Researcher: The target is a DUF732 domain-containing protein from Synechococcales, and the chain shown may be only one domain of it. The binder is an 84-residue minibinder, which serves as the first template.

Target sequence: MRSLRLGLAVVLGLATAFSGSSAIAASALLESVKQNPQVAKSLCAEFRKLNSQGVRSSSPQAIAMVARRQGISPSDAEIVITYVVGLHCPDVR

Starting binder sequence: MSEAFEEFLSKLSSSDSRLLRNLISRKEESGSSSFDEKEEEKIDKYFKIAIDDELKVRKLLAILVYFIETGNKDEFKKQLKEIQ

Where on the target does the binder sit?

Modeller: Mostly on two helical stretches of the target, Ser22 to Lys34 and Glu78 to Leu87, plus loop residues Ser57, Ser58 and Pro90 to Arg93. The surface mixes greasy residues (Ala26, Leu30, Ile79, Leu87) with charged ones (Glu31, Lys34, Glu78, Arg93). The starting binder also touches the target's greasy N-terminal stretch, Leu6 to Leu14. Its helix 4 supplies many of the contacts. Every structure and binding effect discussed here is computed, and none has been measured.

Researcher: Take Glu29 to Ile with Glu40 to Asp. In the template, binder Glu29 lies against target Val10 and binder Glu40 against target Leu12. What is the expected affinity change?

Modeller: A large decrease. Neither Ile29 nor Asp40 keeps a lasting contact, and the binder settles in a different pose. A greasy isoleucine might have been expected to suit Val10, so side-chain character alone doesn't explain the prediction. The template stays as it was.

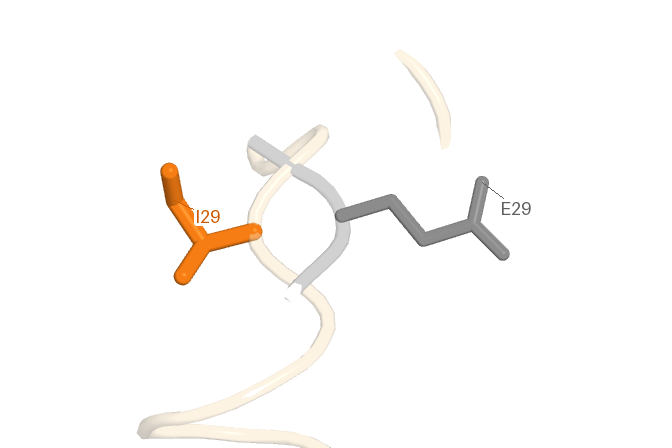
Glu29 to Ile, with the old side chain gray, the new one orange and the target blue; no target residue is close enough to be drawn. Only one of the repeated predictions is pictured each time, with dashes for its possible hydrogen bonds; only those that persist from model to model count as bonds in the text.

Researcher: Suppose Leu19 to Ile and Glu40 to Asp were introduced together. Leu19, on helix 2, touches target Glu78 and Thr82. What would happen to binding?

Modeller: Probably little change at all. Ile19 keeps Glu78 but loses Thr82, Asp40 again touches nothing, and Phe5 gives up most of its contacts as the pose shifts. Leucine and isoleucine are similar in size and greasiness, which may be why the swap is tolerated in the model. The template is kept.

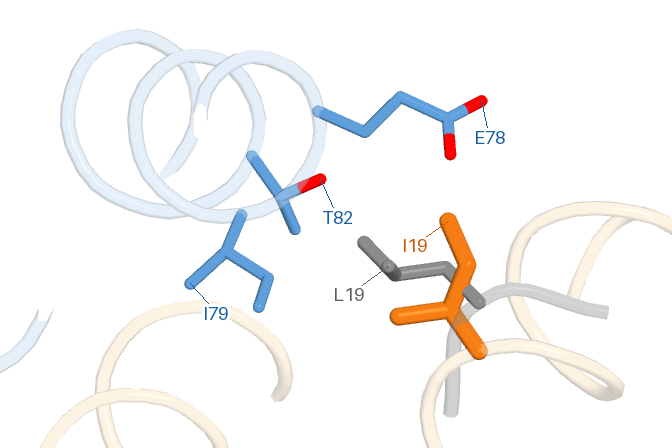
Leu19 to Ile, with target residues Glu78, Ile79 and Thr82.

Researcher: Next, Phe5 to Trp with Leu64 to Tyr. Phe5, on helix 1, nestles against target Leu6, Gly7, Leu8 and Val11, while Leu64 only grazes Val11. Does this mutant bind more tightly than the template?

Modeller: No; binding is predicted to be much weaker. Both new side chains end up without lasting target contacts, in a different pose. Both are bulky aromatics, so size may be the problem, but the pair can't be separated. The template remains in place.

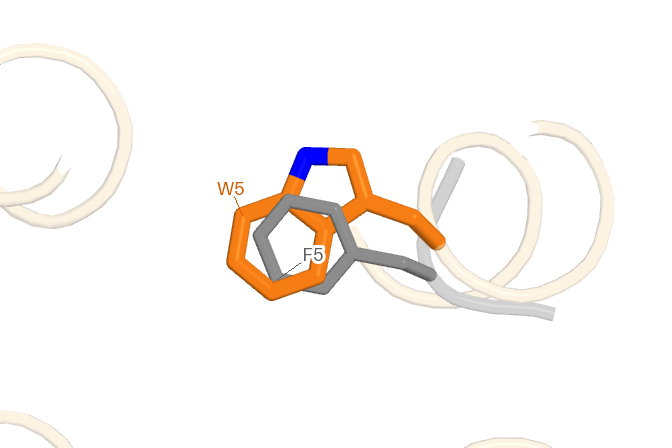
Phe5 to Trp; no target residue is close enough to be drawn.

Researcher: Tell me if Phe5 to Leu, paired with Leu61 to Met, compromises binding. Leu61 sits on helix 4 against target Thr82.

Modeller: No, binding is predicted to stay intact, essentially level with the template. Leu5 makes no lasting contact, whereas Met61 still meets Thr82. Leu23, Ile24 and Lys27 also lose contacts as the pose shifts. Met61 is flexible and greasy like leucine, which plausibly helps it fit. The modelled binding apparently doesn't depend on Phe5's contacts. This mutant isn't carried forward.

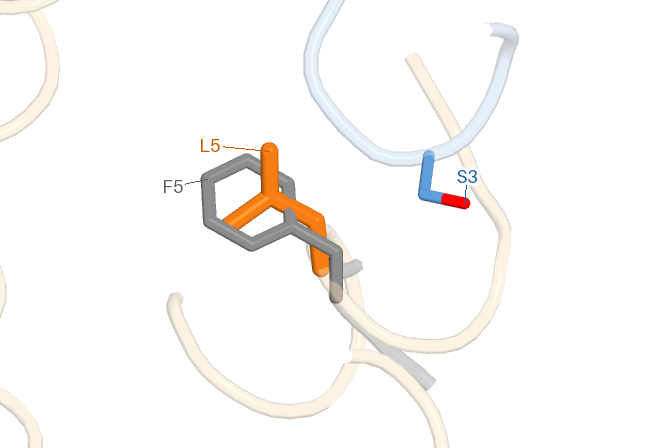
Phe5 to Leu, with target residue Ser3.

Researcher: Now Ala62 to Gly with Gly71 to Asp. Ala62 rests on target Tyr83, Gly86 and Leu87; Gly71, in a loop, touches nothing. What is the expected affinity change?

Modeller: An increase. Gly62 merely skims Thr82, Tyr83, Gly86 and Leu87, but its neighbours gain: Lys59 reaches Gly86, Val65 reaches Thr82 and Tyr66 reaches Leu30. The smaller glycine may leave them room. Asp71 has no lasting contact, so its share is unclear. Phe5, Ile24 and Glu54 lose some contacts. Both substitutions join the template.

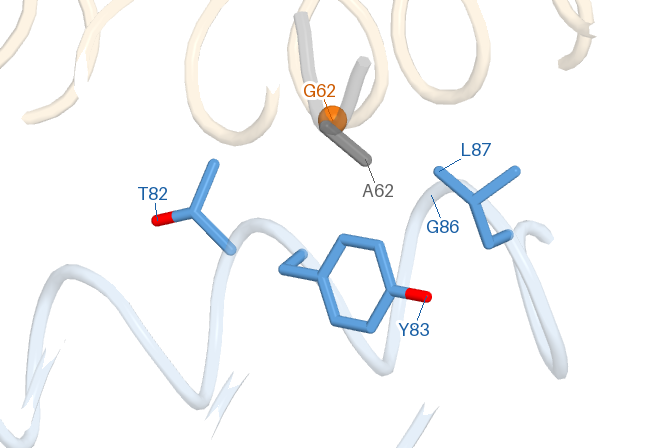
Ala62 to Gly, with target residues Thr82, Tyr83, Gly86 and Leu87.

Researcher: Suppose that template received Glu6 to Asp, Leu9 to Met, Ser30 to Pro and Leu61 to Met. Residues 6 and 9 touch nothing, Ser30 brushes target Leu14 and Ala15, and Leu61 meets Thr82. What would happen to its binding?

Modeller: Probably next to nothing. Pro30 now rests on Val10, Met61 keeps Thr82, and Asp71 picks up Ala15. Pro30 is less polar than serine, which fits its contact with Val10, yet no predicted gain follows. The template stands.

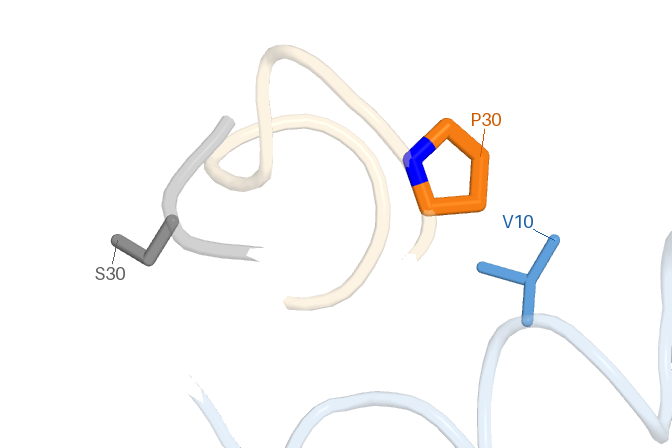
Ser30 to Pro, with target residue Val10.

Researcher: What about Leu19 to Gln with Arg58 to Glu? Arg58, on helix 4, hydrogen-bonds to the backbone of target Pro90 and lies against Pro90 and Arg93, with its positive charge close to Arg93's. Leu19 still touches Glu78 and Thr82. Does this mutant bind more tightly than the template?

Modeller: No; it is predicted to bind far more weakly. Both new residues lose their target contacts and the pose changes. Glu58 should suit Arg93 by charge, yet the model shows no such pairing. The likely reason for the drop is the loss of Arg58's anchoring and Leu19's greasy contact, in unknown proportion. The template is unchanged.

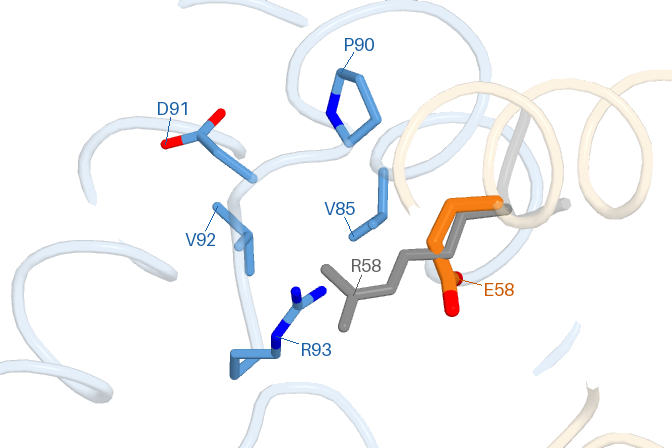
Arg58 to Glu, with target residues Val85, Pro90, Asp91, Val92 and Arg93.

Researcher: Tell me if Ser34 to Val with Glu69 to Val compromises binding. Ser34 has no lasting contact here, and Glu69 lies on helix 4 against target Leu30 and Ile79.

Modeller: It doesn't; it is predicted to strengthen it. Val69 settles against Ala26, Ser27 and Leu30, and Thr70 also gains Leu30. An uncharged, greasy side chain probably suits this patch better than glutamate. Val34 still touches nothing, so its part is unknown. The new template carries both substitutions.

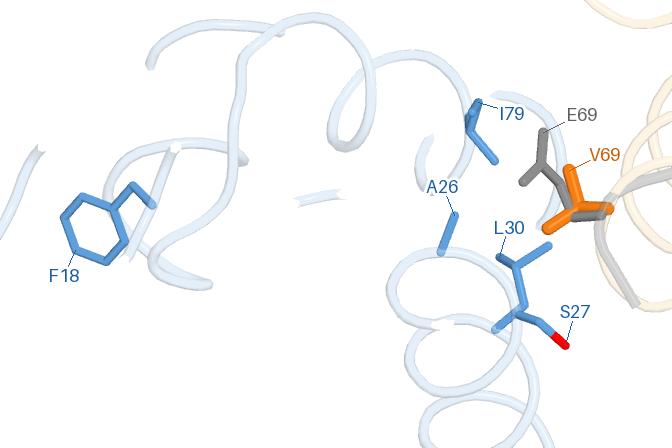
Glu69 to Val, with target residues Phe18, Ala26, Ser27, Leu30 and Ile79.

Researcher: On that template, consider Ser15 to Pro, Lys38 to Glu, Glu54 to Tyr and Val57 to Ala. Ser15 skims target Ser58 and Glu78, Glu54 forms a salt bridge with Arg93, and the other two touch nothing. What is the expected affinity change?

Modeller: An increase, even though Tyr54 gives up the salt bridge. Pro15 touches what Ser15 did, and Glu38 and Ala57 remain without contacts. Elsewhere, Leu19 gains Ile79, Lys59 loses Pro90, and Arg58 no longer crowds Arg93 with like charge. That last change may help, but the contacts don't really explain the gain or show which substitution matters. All four are carried forward.

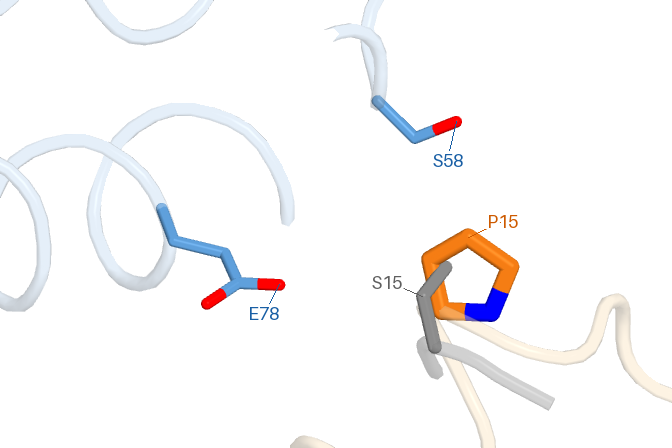
Ser15 to Pro, with target residues Ser58 and Glu78.

Researcher: Suppose Arg58 to His, Leu61 to Phe, Ile63 to Tyr and Val65 to Thr were introduced. Arg58 now bonds to the backbone of Pro90 and Val92, Leu61 meets Thr82, Ile63 meets Leu87, and Val65 meets Ile79 and Thr82. What would happen to binding?

Modeller: It would probably weaken a great deal. His58 keeps Pro90 but loses the Val92 bond, while the other three hold their old contacts. Leu19 loses Ile79, and binder Gln79 loses Leu87. These modest losses don't account for so large a predicted drop, and no single substitution can be blamed. The template stays.

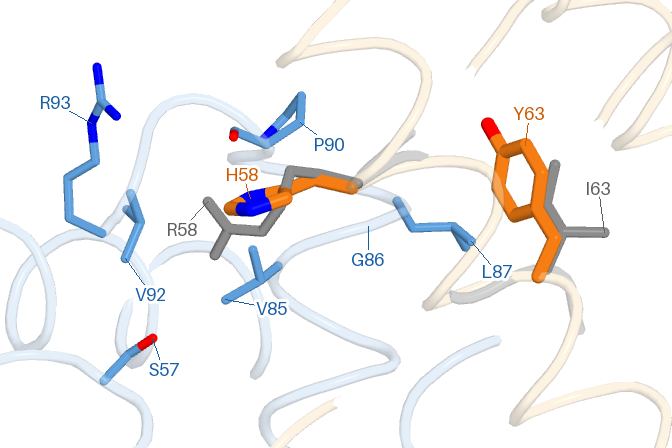
Arg58 to His and Ile63 to Tyr, with target residues Ser57, Val85, Gly86, Leu87, Pro90, Val92 and Arg93.

Researcher: Now Leu19 to Asn with Arg26 to Glu. Leu19 touches Glu78, Ile79 and Thr82; Arg26 grazes Ser22 and Ala23. Does this mutant bind more tightly than the template?

Modeller: No; binding is predicted to be far weaker. Asn19 hydrogen-bonds to Glu78 but loses Ile79 and Thr82, and Glu26 touches nothing. One polar bond probably doesn't repay the lost greasy contact, though Glu26 may contribute. The template is retained.

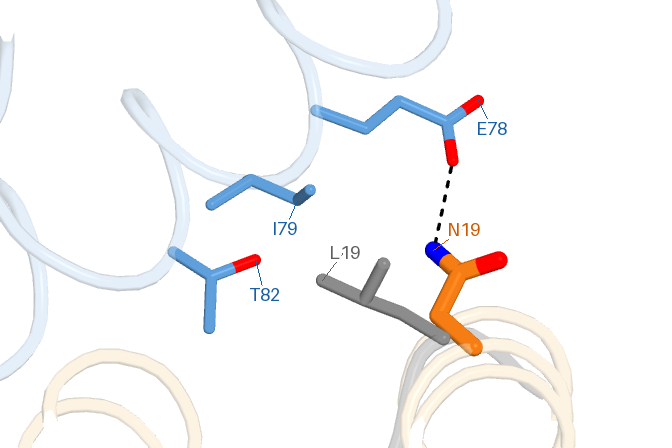
Leu19 to Asn, with target residues Glu78, Ile79 and Thr82.

Researcher: Tell me if Pro15 to Leu, Arg58 to Thr, Lys59 to Pro and Ile63 to Phe compromise binding. Pro15 skims Ser58 and Glu78, Lys59 skims Gly86 and Leu87, and Arg58 and Ile63 hold the contacts already described.

Modeller: Yes, binding is predicted to be badly compromised. Leu15 rests on Ser58, Thr58 on Val85 and Pro90, Pro59 on Pro90, and Phe63 on Leu87, while Gln79 loses Leu87. Thr58 is shorter and uncharged, and Arg58's bonds to the target backbone vanish; that is a likely factor among four changes. The template holds.

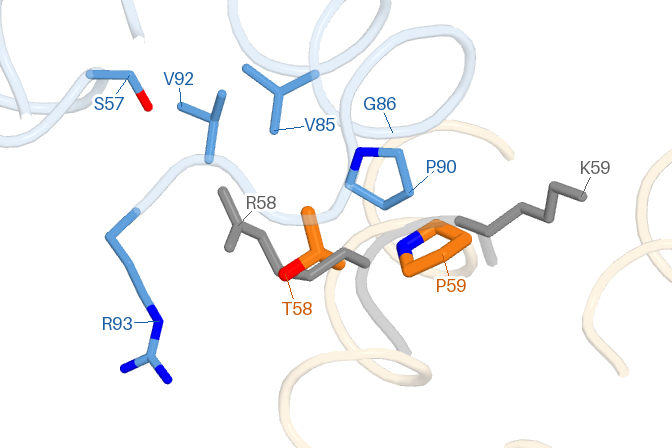
Arg58 to Thr and Lys59 to Pro, with target residues Ser57, Val85, Gly86, Pro90, Val92 and Arg93.

Researcher: Consider Leu61 to Phe with Glu75 to Leu. Leu61 meets Thr82, and Glu75, on helix 5, lies against target Lys34. What is the expected affinity change?

Modeller: A large decrease. The predicted placement is too uncertain to read new contacts from. Leu75 lacks the negative charge that suits Lys34, which may contribute, but Phe61 changed too. The template is not replaced.

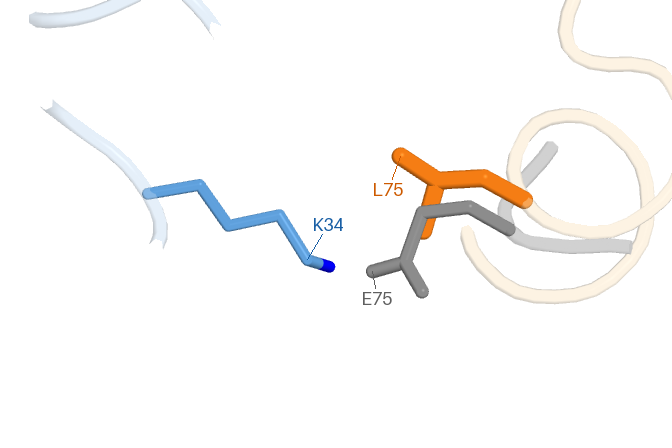
Glu75 to Leu, with target residue Lys34.

Researcher: Suppose Leu19 to Met and Leu61 to Tyr were introduced. Leu19 still spans Glu78, Ile79 and Thr82, and Leu61 meets Thr82. What would happen to binding?

Modeller: It would likely weaken severely. Met19 keeps only Thr82, and Tyr61 also touches Thr82. Methionine at 61 was tolerated earlier, so tyrosine's larger aromatic ring is a plausible culprit, alongside Met19's lost contacts. The template continues unchanged.

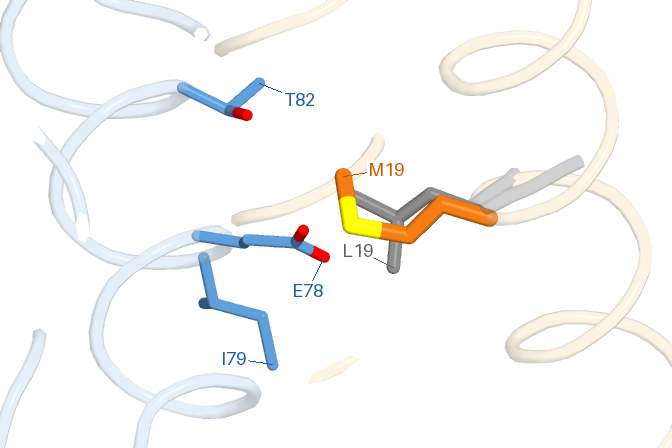
Leu19 to Met, with target residues Glu78, Ile79 and Thr82.

Researcher: And Asp16 to Thr with Leu61 to Phe? Asp16 grazes Thr82, which Leu61 also touches. Does this mutant bind more tightly than the template?

Modeller: No; much weaker binding is predicted. Thr16 touches nothing, Phe61 keeps Thr82, and Arg58 loses its bond to Pro90's backbone. The bulk of an aromatic at 61 is again a reasonable suspect, though not an isolated one. The template is kept.

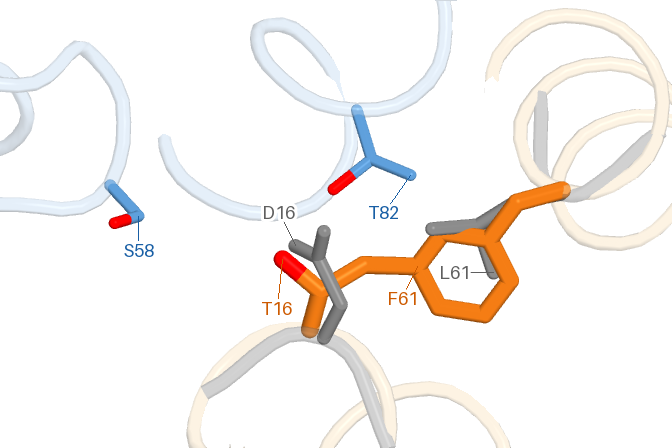
Leu61 to Phe and Asp16 to Thr, with target residues Ser58 and Thr82.

Researcher: Tell me if Leu23 to Glu with Asn72 to His compromises binding. Leu23 brushes Ile79, and Asn72 brushes target Glu31.

Modeller: Yes, binding is predicted to be compromised, plainly though less drastically. His72 gains a hydrogen bond to Glu31, and Glu23 rests on Ile79, but Leu19 loses Ile79. A charged glutamate is a poor match for greasy Ile79, which may outweigh the gain at 72. The template stands.

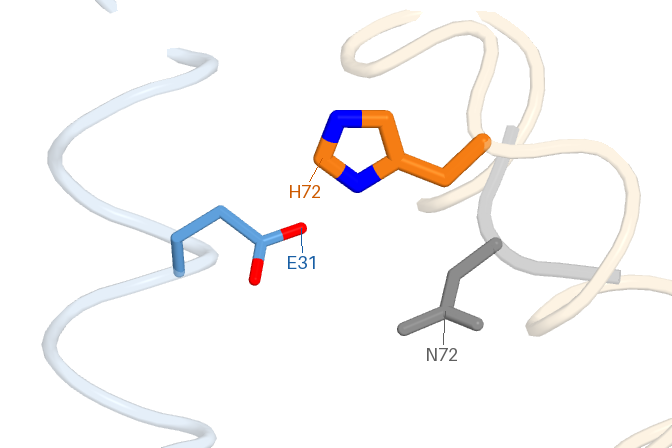
Asn72 to His, with target residue Glu31.

Researcher: Which design is the overall best, then?

Modeller: The template that gained Pro15, Glu38, Tyr54 and Ala57, on top of Gly62, Asp71, Val34 and Val69. It is predicted to bind far better than the starting design, with a confidently modelled interface.

Final binder sequence: MSEAFEEFLSKLSSPDSRLLRNLISRKEESGSSVFDEEEEEKIDKYFKIAIDDYLKARKLLGILVYFIVTDNKDEFKKQLKEIQ

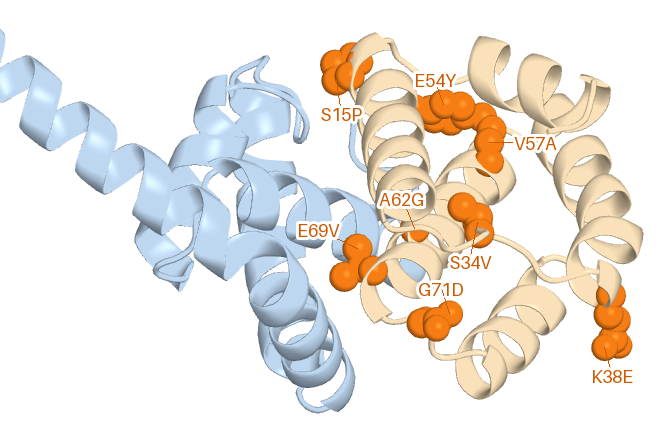
The whole final complex, target pale blue and binder pale orange, with the side chains that differ from the start as orange spheres.

Researcher: What does this target want from a binder?

Modeller: The predictions favor a mostly greasy helix 4 with polar anchors around it. Val69 covers Ala26, Ser27, Leu30 and Ile79, where an uncharged side chain seems preferable to glutamate. Gly62 suits the tight spot by Tyr83 and Gly86, though it was tested only with Asp71. Ile63 and Val65 cover Leu87, Ile79 and Thr82, and Leu55 covers Pro90.

Position 61 favors leucine, with methionine tolerated; every mutant with an aromatic there is predicted to be far weaker, always with other changes present. Position 19 favors leucine. Isoleucine passed in the starting design, while glutamine, asparagine and methionine appear only in much weaker mutants, again never alone.

For the polar anchors, keep Arg58, which bonds to the backbone of Pro90 and Val92; glutamate, histidine and threonine all appear in failing combinations. Keep a negative charge at 75 facing Lys34, and Tyr66, which bonds to Glu31 but was never varied. Avoid placing charge against Ile79, and don't count on one new hydrogen bond to repay lost greasy contact. Contacts with the N-terminal stretch look less essential, since several disappear without a predicted penalty.